Side-chain changes in a nanobody directed at a Salmonella iron-trafficking protein

The target is the probable Fe(2+)-trafficking protein of Salmonella paratyphi B. The site considered here combines a loop rich in hydrophobic residues, a largely polar helical face, and a pair of methionines with an arginine nearby. All structures and binding effects described here are predicted by computation, and none is measured.

Target sequence: MSRTIFCTYLQRDAEGQDFQLYPGELGKRIYNEISKDAWAQWQHKQTMLINEKKLNMMNAEHRKLLEQEMVSFLFEGKDVHIEGYTPEDKK

Starting nanobody: QLQLVESGGGLVQAGGSMRLSCAASGSISGYLAGWHRQAPGKQRELVAAILGGTTYYDDSVKGRFTISRDNTKNTVYLQMNSLKVEDTAVYYCARIEIFAPPGKDYWGQGTQVTVSS

Computed backbone of the complex, before any changes:
Amino acid sequence: MSRTIFCTYLQRDAEGQDFQLYPGELGKRIYNEISKDAWAQWQHKQTMLINEKKLNMMNAEHRKLLEQEMVSFLFEGKDVHIEGYTPEDKK
Amino acid sequence: QLQLVESGGGLVQAGGSMRLSCAASGSISGYLAGWHRQAPGKQRELVAAILGGTTYYDDSVKGRFTISRDNTKNTVYLQMNSLKVEDTAVYYCARIEIFAPPGKDYWGQGTQVTVSS
């Protein structure tokens, strides 16, 4: 069954993740503040960044880049749109 | 299909040591591999993780636990020293997908660690 958290990204109550999956203090913050829905949206954006910038996940500097983008996306209120795409989430 | 099998758990006295192993049926190189634990009535918590030679530890185990990996055996280890009664839990090995679209995380069945005083 689900945890209900107040999702910082969505600015509303939503279903949280079942366990802390991302390591470290940032991972604890994600577990407490970021819903499953918000995490899925970040993972979609992350895939686009990896493909566009041709990132290698064994490269520590590339992992740092993604982590910085993750913080901006999830916690700093930046809207990130893929050009020509707007998710349908009303009504 | 990746399978993860934990071993090495059991009963140990406080202050003692124990080493857990997690044998994977396929490659774990290049993925976030880690150990989680769940005590009775508690939420499962991340204990330690390893990715590309970088390690992470929960504050409650820093200095006492060491995660390591042997890529030639597709095996992840957790060396646990200076064990406390509070470390009593079922320990799960996991391989977590954090760099791809939402996908399948893989979990072992768990191994019991019981620390007696």
């Amino acid at each position: 069954m689900s945890r209900t958290i107040f999702c910082t990204y969505l600015q509303r109550d939503a279903e949280g993740q079942d366990f802390q999956l991302y390591p470290g203090e940032l991972g604890k913050r994600i577990y407490n503040e970021i819903s499953k829905d918000a995490w899925a949206q970040w993972q979609h954006k992350q895939t686009m960044l990896i493909n566009e910038k041709k990132l290698n996940m064994m490269n520590a500097e590339h992992r740092k880049l993604l982590e910085q983008e993750m913080v901006s996306f999830l916690f700093e209120g930046k809207d990130v749109h893929i050009e020509g795409y707007t998710p349908e989430d009303k009504k | 299909q990746l399978q993860l099998v934990e071993s090495g758990g059991g009963l140990v006295q406080a202050g003692g040591s124990m080493r857990l192993s997690c044998a994977a049926s396929g490659s774990i190189s290049g993925y976030l591999a880690g150990w989680h634990r769940q005590a009775p009535g508690k939420q499962r918590e991340l204990v330690a993780a390893i990715l590309g030679g970088t390690t992470y530890y929960d504050d409650s185990v820093k200095g006492r636990f060491t995660i390591s990996r042997d890529n030639t055996k597709n095996t992840v280890y957790l060396q646990m020293n200076s064990l406390k009664v509070e470390d009593t839990a079922v320990y799960y090995c996991a391989r977590i997908e954090i760099f791809a679209p939402p996908g399948k995380d893989y979990w072992g069945q768990g191994t019991q660690v019981t620390v007696s005083s």

In the starting model, the target loop from F19 to P23 is covered by nanobody framework residues R44, L46 and W107, together with L32, Y56, I96 and I98 from the three complementarity-determining regions (CDRs). CDR3 continues along the target helix at Q43, Q46 and T47 and reaches the target's M57, R63 and L66. Each mutant is made from, and compared with, the best design so far, called the parent.

The mutant F99->Y/A100->S, in CDR3, is predicted to bind about as tightly as the parent. Tyrosine keeps the phenylalanine's contacts with target M57, R63 and L66 and adds Q46. Where alanine only grazes the target helix, serine hydrogen bonds to Q46 and the backbone of Q43. These bonds may merely repay the cost of taking polar groups out of water, and nanobody W107 also loses contact with target L21. The parent is kept.

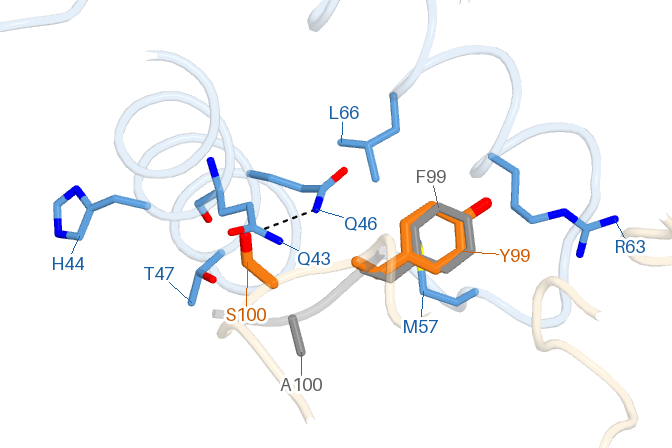
F99->Y/A100->S beside target Q43, Q46, M57, R63 and L66, with old side chains in gray, new ones in orange and target residues in blue. Dashes in these pictures mark polar contacts in a single prediction; some don't hold up in repeat predictions, and the text doesn't count them.

For I98->W/F99->L, the predicted effect is strongly negative. In the parent, I98 rests on target Y22 and bonds through its backbone to target Q46, while F99 covers the patch around target M57. The mutant cannot be placed reliably, so its contacts are unknown. Tryptophan may be too bulky or leucine too small, but the two effects cannot be separated.

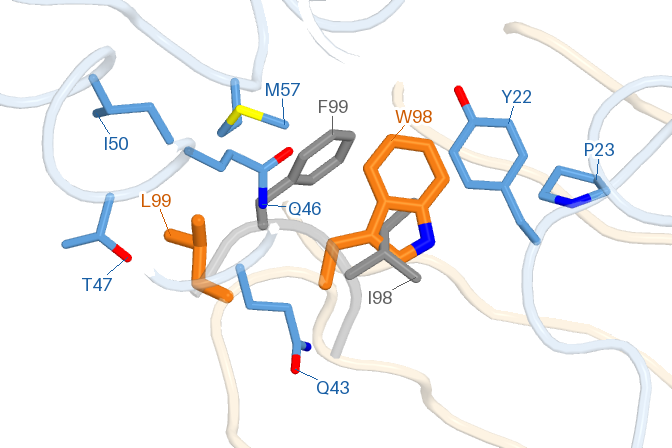
I98->W/F99->L with target Y22, P23, Q46, I50 and M57.

I98->H/A100->T is predicted to bind far more weakly, and it yields no trustworthy model of the complex. A polar ring replaces the aliphatic side chain on target Y22, and a branched residue replaces the alanine lying close to the target helix. Either could disturb the seating of CDR3.

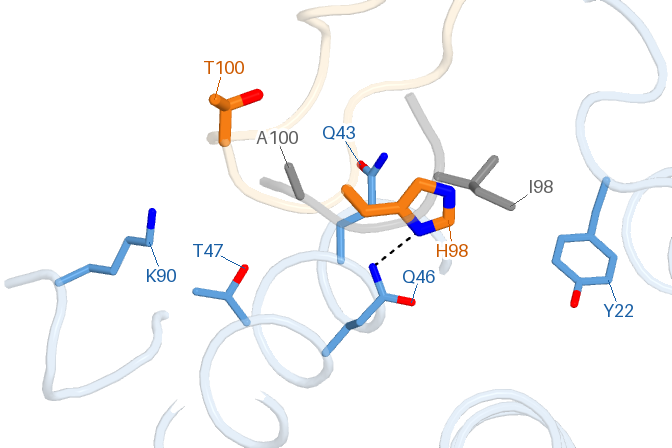
I98->H/A100->T with target Y22, Q43, Q46 and T47.

Pairing a CDR1 swap with one in CDR3, G30->W/I98->T is computed to be highly unfavorable. The parent's G30 only brushes target M58 and may leave little room for tryptophan, while threonine offers target Y22 less hydrophobic surface than isoleucine. The binding geometry is again uncertain. Loss of I98 is common to this mutant and the previous two, which suggests that it matters, although none changes it alone.

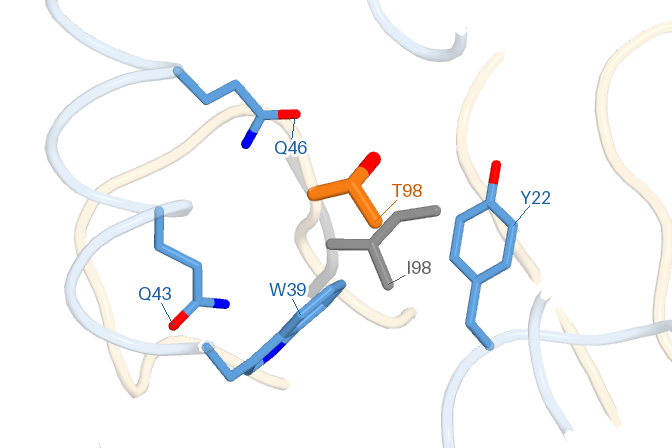
The I98->T swap with target Y22, W39, Q43 and Q46.

F99->Y/G103->P is level with the parent by the score. Tyrosine still lies against target M57 and L66, exchanging R63 for Q46, and proline just reaches target W39, where glycine has no steady partner. Gains elsewhere, including a hydrogen bond from nanobody H36 to the backbone of target Q20, come with lost packing on target F19, L21 and Q43. The changes may cancel, and the starting design remains the parent.

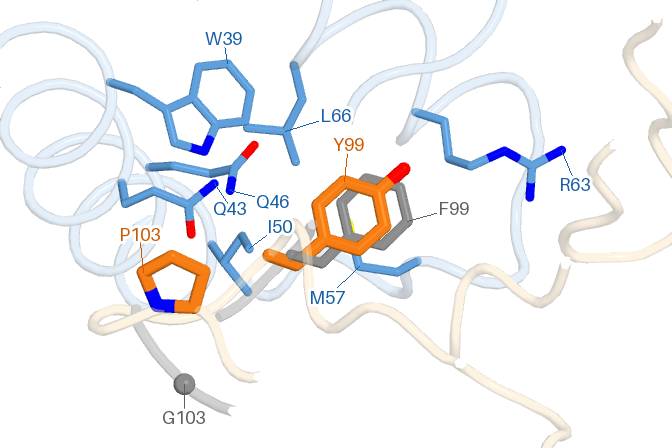
F99->Y/G103->P with target W39, Q46, M57, R63 and L66.

The single CDR3 swap P102->Q is predicted to bind more tightly. Proline presses against target Q43, whereas glutamine hardly meets it, so direct contact does not explain the gain. However, nanobody P101 now packs against that target residue, and the backbone of nanobody F99 bonds to target Q46. Removing one of two consecutive prolines plausibly lets the loop settle better along the helix. This mutant becomes the parent.

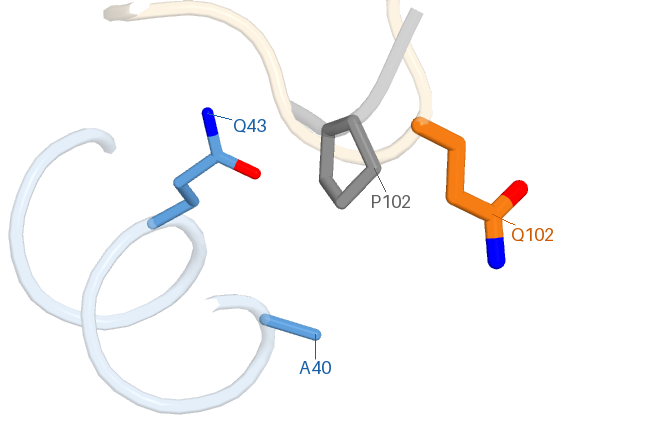
P102->Q with target A40 and Q43.

G52->D/P101->I, spanning CDR2 and CDR3, is inferior by the score. Glycine has only a glancing contact with target M58, while aspartate forms a salt bridge with target R63. Packing at position 101 moves from target Q43 and H44 to T47 and I50. Meanwhile nanobody L51 loses target R63, and target K28 exchanges its nanobody partner D58 for D59. The binder appears to shift as a whole, perhaps at a cost greater than the new bridge repays. Neither swap is kept.

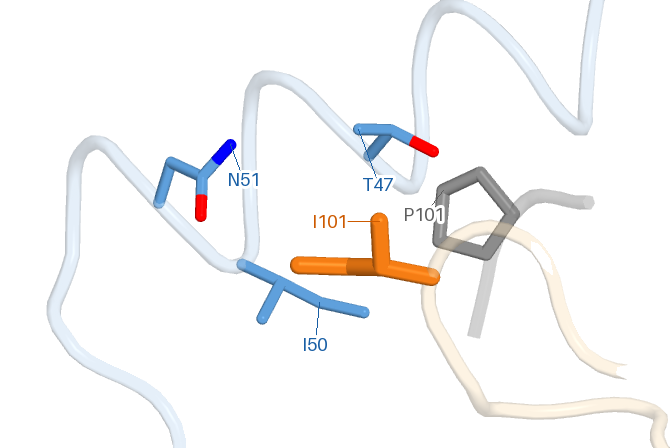
P101->I with target T47, I50 and N51, the old binder being laid onto the new pose.

The predicted effect of L51->I, in CDR2, is neutral. Like leucine, isoleucine lies against target R63, and it adds a backbone hydrogen bond to that residue, but the bond from nanobody F99 to target Q46 disappears. This looks like an even trade, and the parent stands.

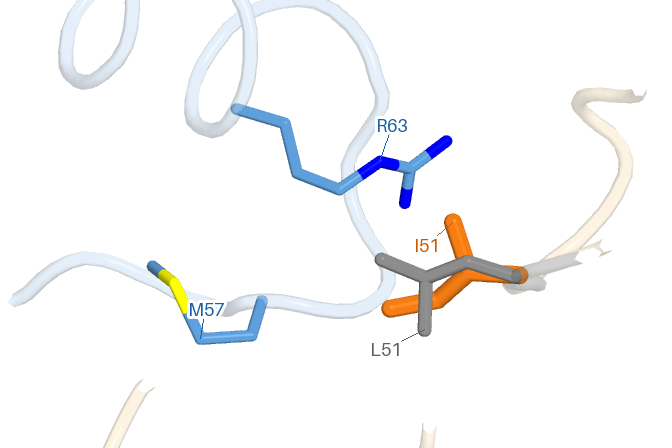
L51->I with target M57 and R63.

At the same position, L51->Q is predicted to bind much more weakly. No dependable pose emerges, but here the loss belongs to a single swap. Since leucine and isoleucine both serve, the position probably needs a hydrophobic side chain against the aliphatic stem of target R63, a role for which a polar amide is poorly suited.

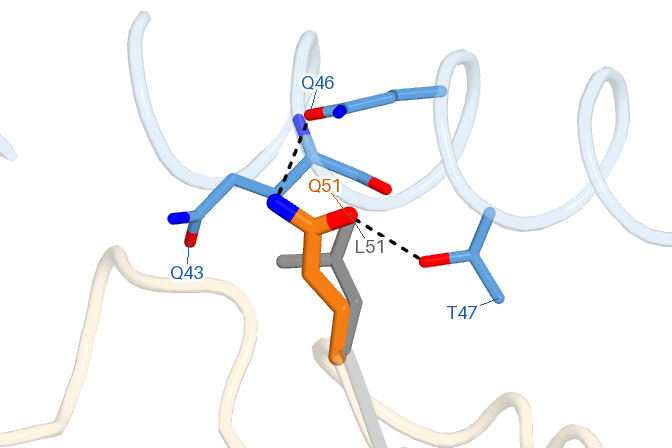
L51->Q with target Q43, Q46 and T47, the old binder being superimposed on the new pose.

G30->L/A100->S is computed to be neither favorable nor unfavorable. Leucine turns glycine's faint contact with target M58 into real packing, and nanobody F99 gains contact with target Q46. Serine, however, lacks the backbone hydrogen bond to target Q43 that alanine makes in this parent. The added packing brings no net benefit, and the swaps are dropped.

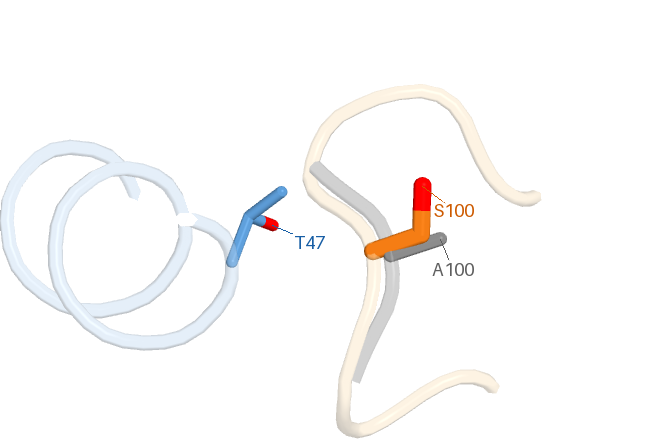
The A100->S swap with target T47.

G30->N/D105->T, in CDR1 and CDR3, is superior by the score. Asparagine packs against target M58, which glycine scarcely reaches, while threonine, like aspartate, only skims target L21. Nanobody H36 gains a hydrogen bond to the backbone of target Q20, although nanobody P101 and W107 lose contact with target Q43 and L21, respectively. Removing a charge beside the hydrophobic target loop may help, as may the new packing, but neither swap is tested alone. Both pass into the new parent.

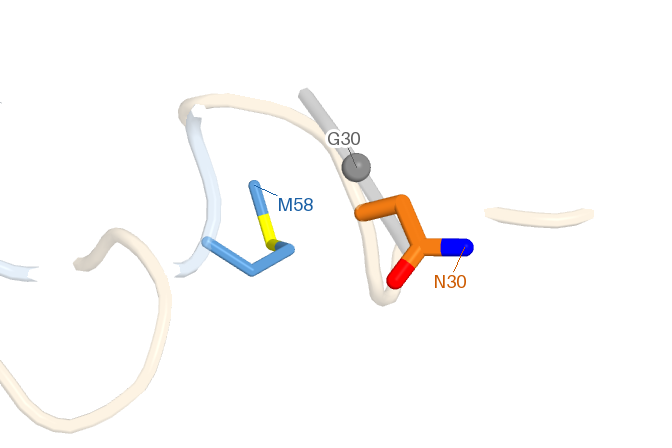
The G30->N swap with target M58.

With L51->I/P101->I, the predicted effect is slightly positive. I51 retains leucine's packing on target M58 and R63 and adds a backbone hydrogen bond to R63. I101 extends proline's contact with target T47 to include H44, while nanobody N30 slips away from target M58. The earlier neutrality of L51->I hints that position 101 contributes, but that comparison uses a different parent. Both swaps are carried forward.

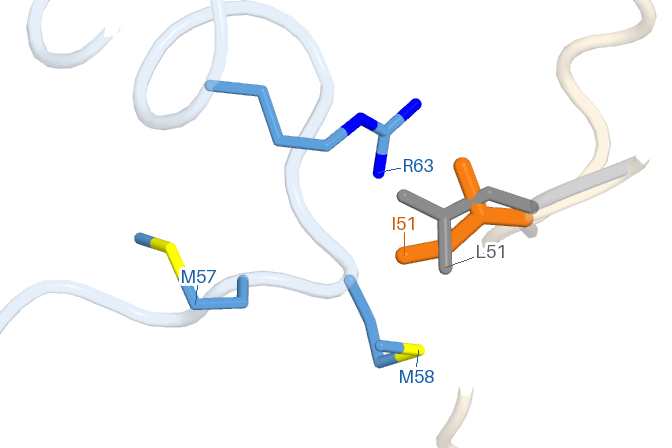
The L51->I swap with target M57, M58 and R63.

G52->D/A100->S is computed to be strongly unfavorable. Aspartate again bridges to target R63, which glycine barely approaches, and the backbone hydrogen bond at position 100 moves from target Q43 to Q46. CDR1 gains contacts with target M58 and R63, but nanobody I51 leaves M58 and nanobody T54 loses its bond to R63. The distant bond between framework Q43 and target Y31 also breaks. Because A100->S appears in two neutral mutants and G52->D in two unfavorable ones, aspartate is the likelier cause, possibly by drawing the interface out of register. The parent is unchanged.

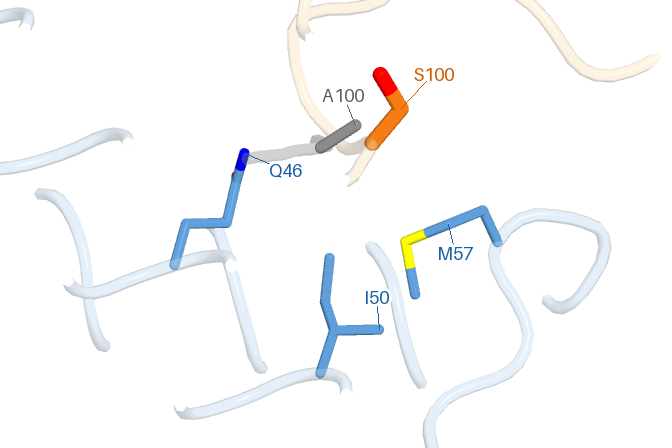
A100->S with target Q46, I50 and M57, the old binder being overlaid on the new pose.

I98->H/A100->Q is predicted to bind more weakly, though with some doubt. Histidine preserves isoleucine's contacts with target L21, Y22 and Q46, reaches W39, and adds hydrogen bonds involving L21 and Q43. Glutamine keeps alanine's backbone bond to target Q43. Nanobody N30 and W107 regain packing, but I101 loses target H44 and T47, and T105 loses the packing on target L21 that it has in this parent. Histidine can thus be accommodated in the model, though perhaps at the expense of the rest of CDR3. The mutant is not adopted.

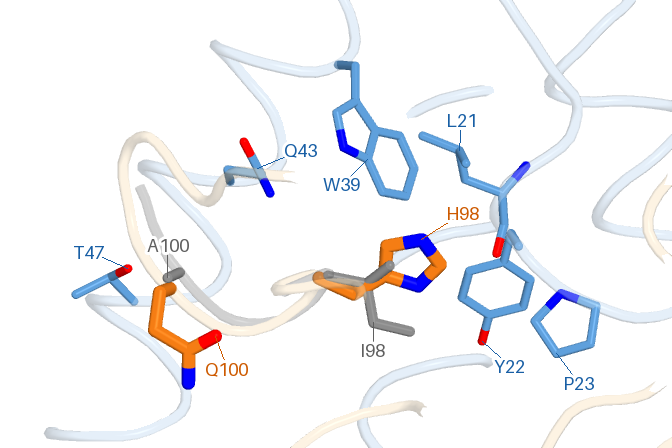
I98->H/A100->Q with target L21, Y22, W39, Q43 and T47.

The best design overall carries G30->N/L51->I/P101->I/P102->Q/D105->T. It is predicted to bind far more tightly than the starting nanobody, and its interface is modelled with moderate confidence.

Final nanobody: QLQLVESGGGLVQAGGSMRLSCAASGSISNYLAGWHRQAPGKQRELVAAIIGGTTYYDDSVKGRFTISRDNTKNTVYLQMNSLKVEDTAVYYCARIEIFAIQGKTYWGQGTQVTVSS

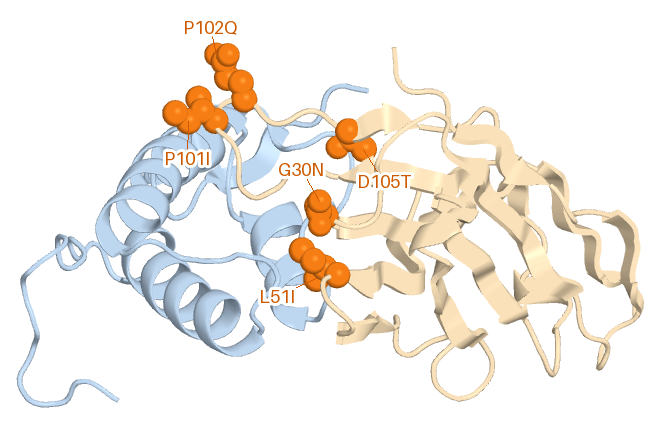
The whole final complex, with the target in pale blue, the binder in pale orange and the side chains that differ from the start as orange spheres.

The predictions favor a binder that covers the target's F19 to P23 loop with mostly hydrophobic side chains, here L32, L46, Y56, I96, I98 and W107. Of these only I98 is varied, and every mutant replacing it appears inferior, though always with a second swap. On the target patch formed by M57, M58, R63 and L66, they favor leucine or isoleucine at binder position 51 and an aromatic ring, phenylalanine or tyrosine, at 99. Along the target helix, the preferred CDR3 makes backbone hydrogen bonds to Q43 and Q46, with a small residue at 100, isoleucine at 101 and glutamine in place of proline at 102. Asparagine at 30 and threonine at 105 are favored as a pair, and polar links from binder H36, T54 and D58 to target Q20, R63 and K28 support the modelled interface.

The predictions argue against glutamine at binder position 51 and, less directly, against replacing I98 or placing aspartate at 52. A new salt bridge or hydrogen bond is not enough to improve predicted binding at this site, and each should be weighed against the contacts it displaces.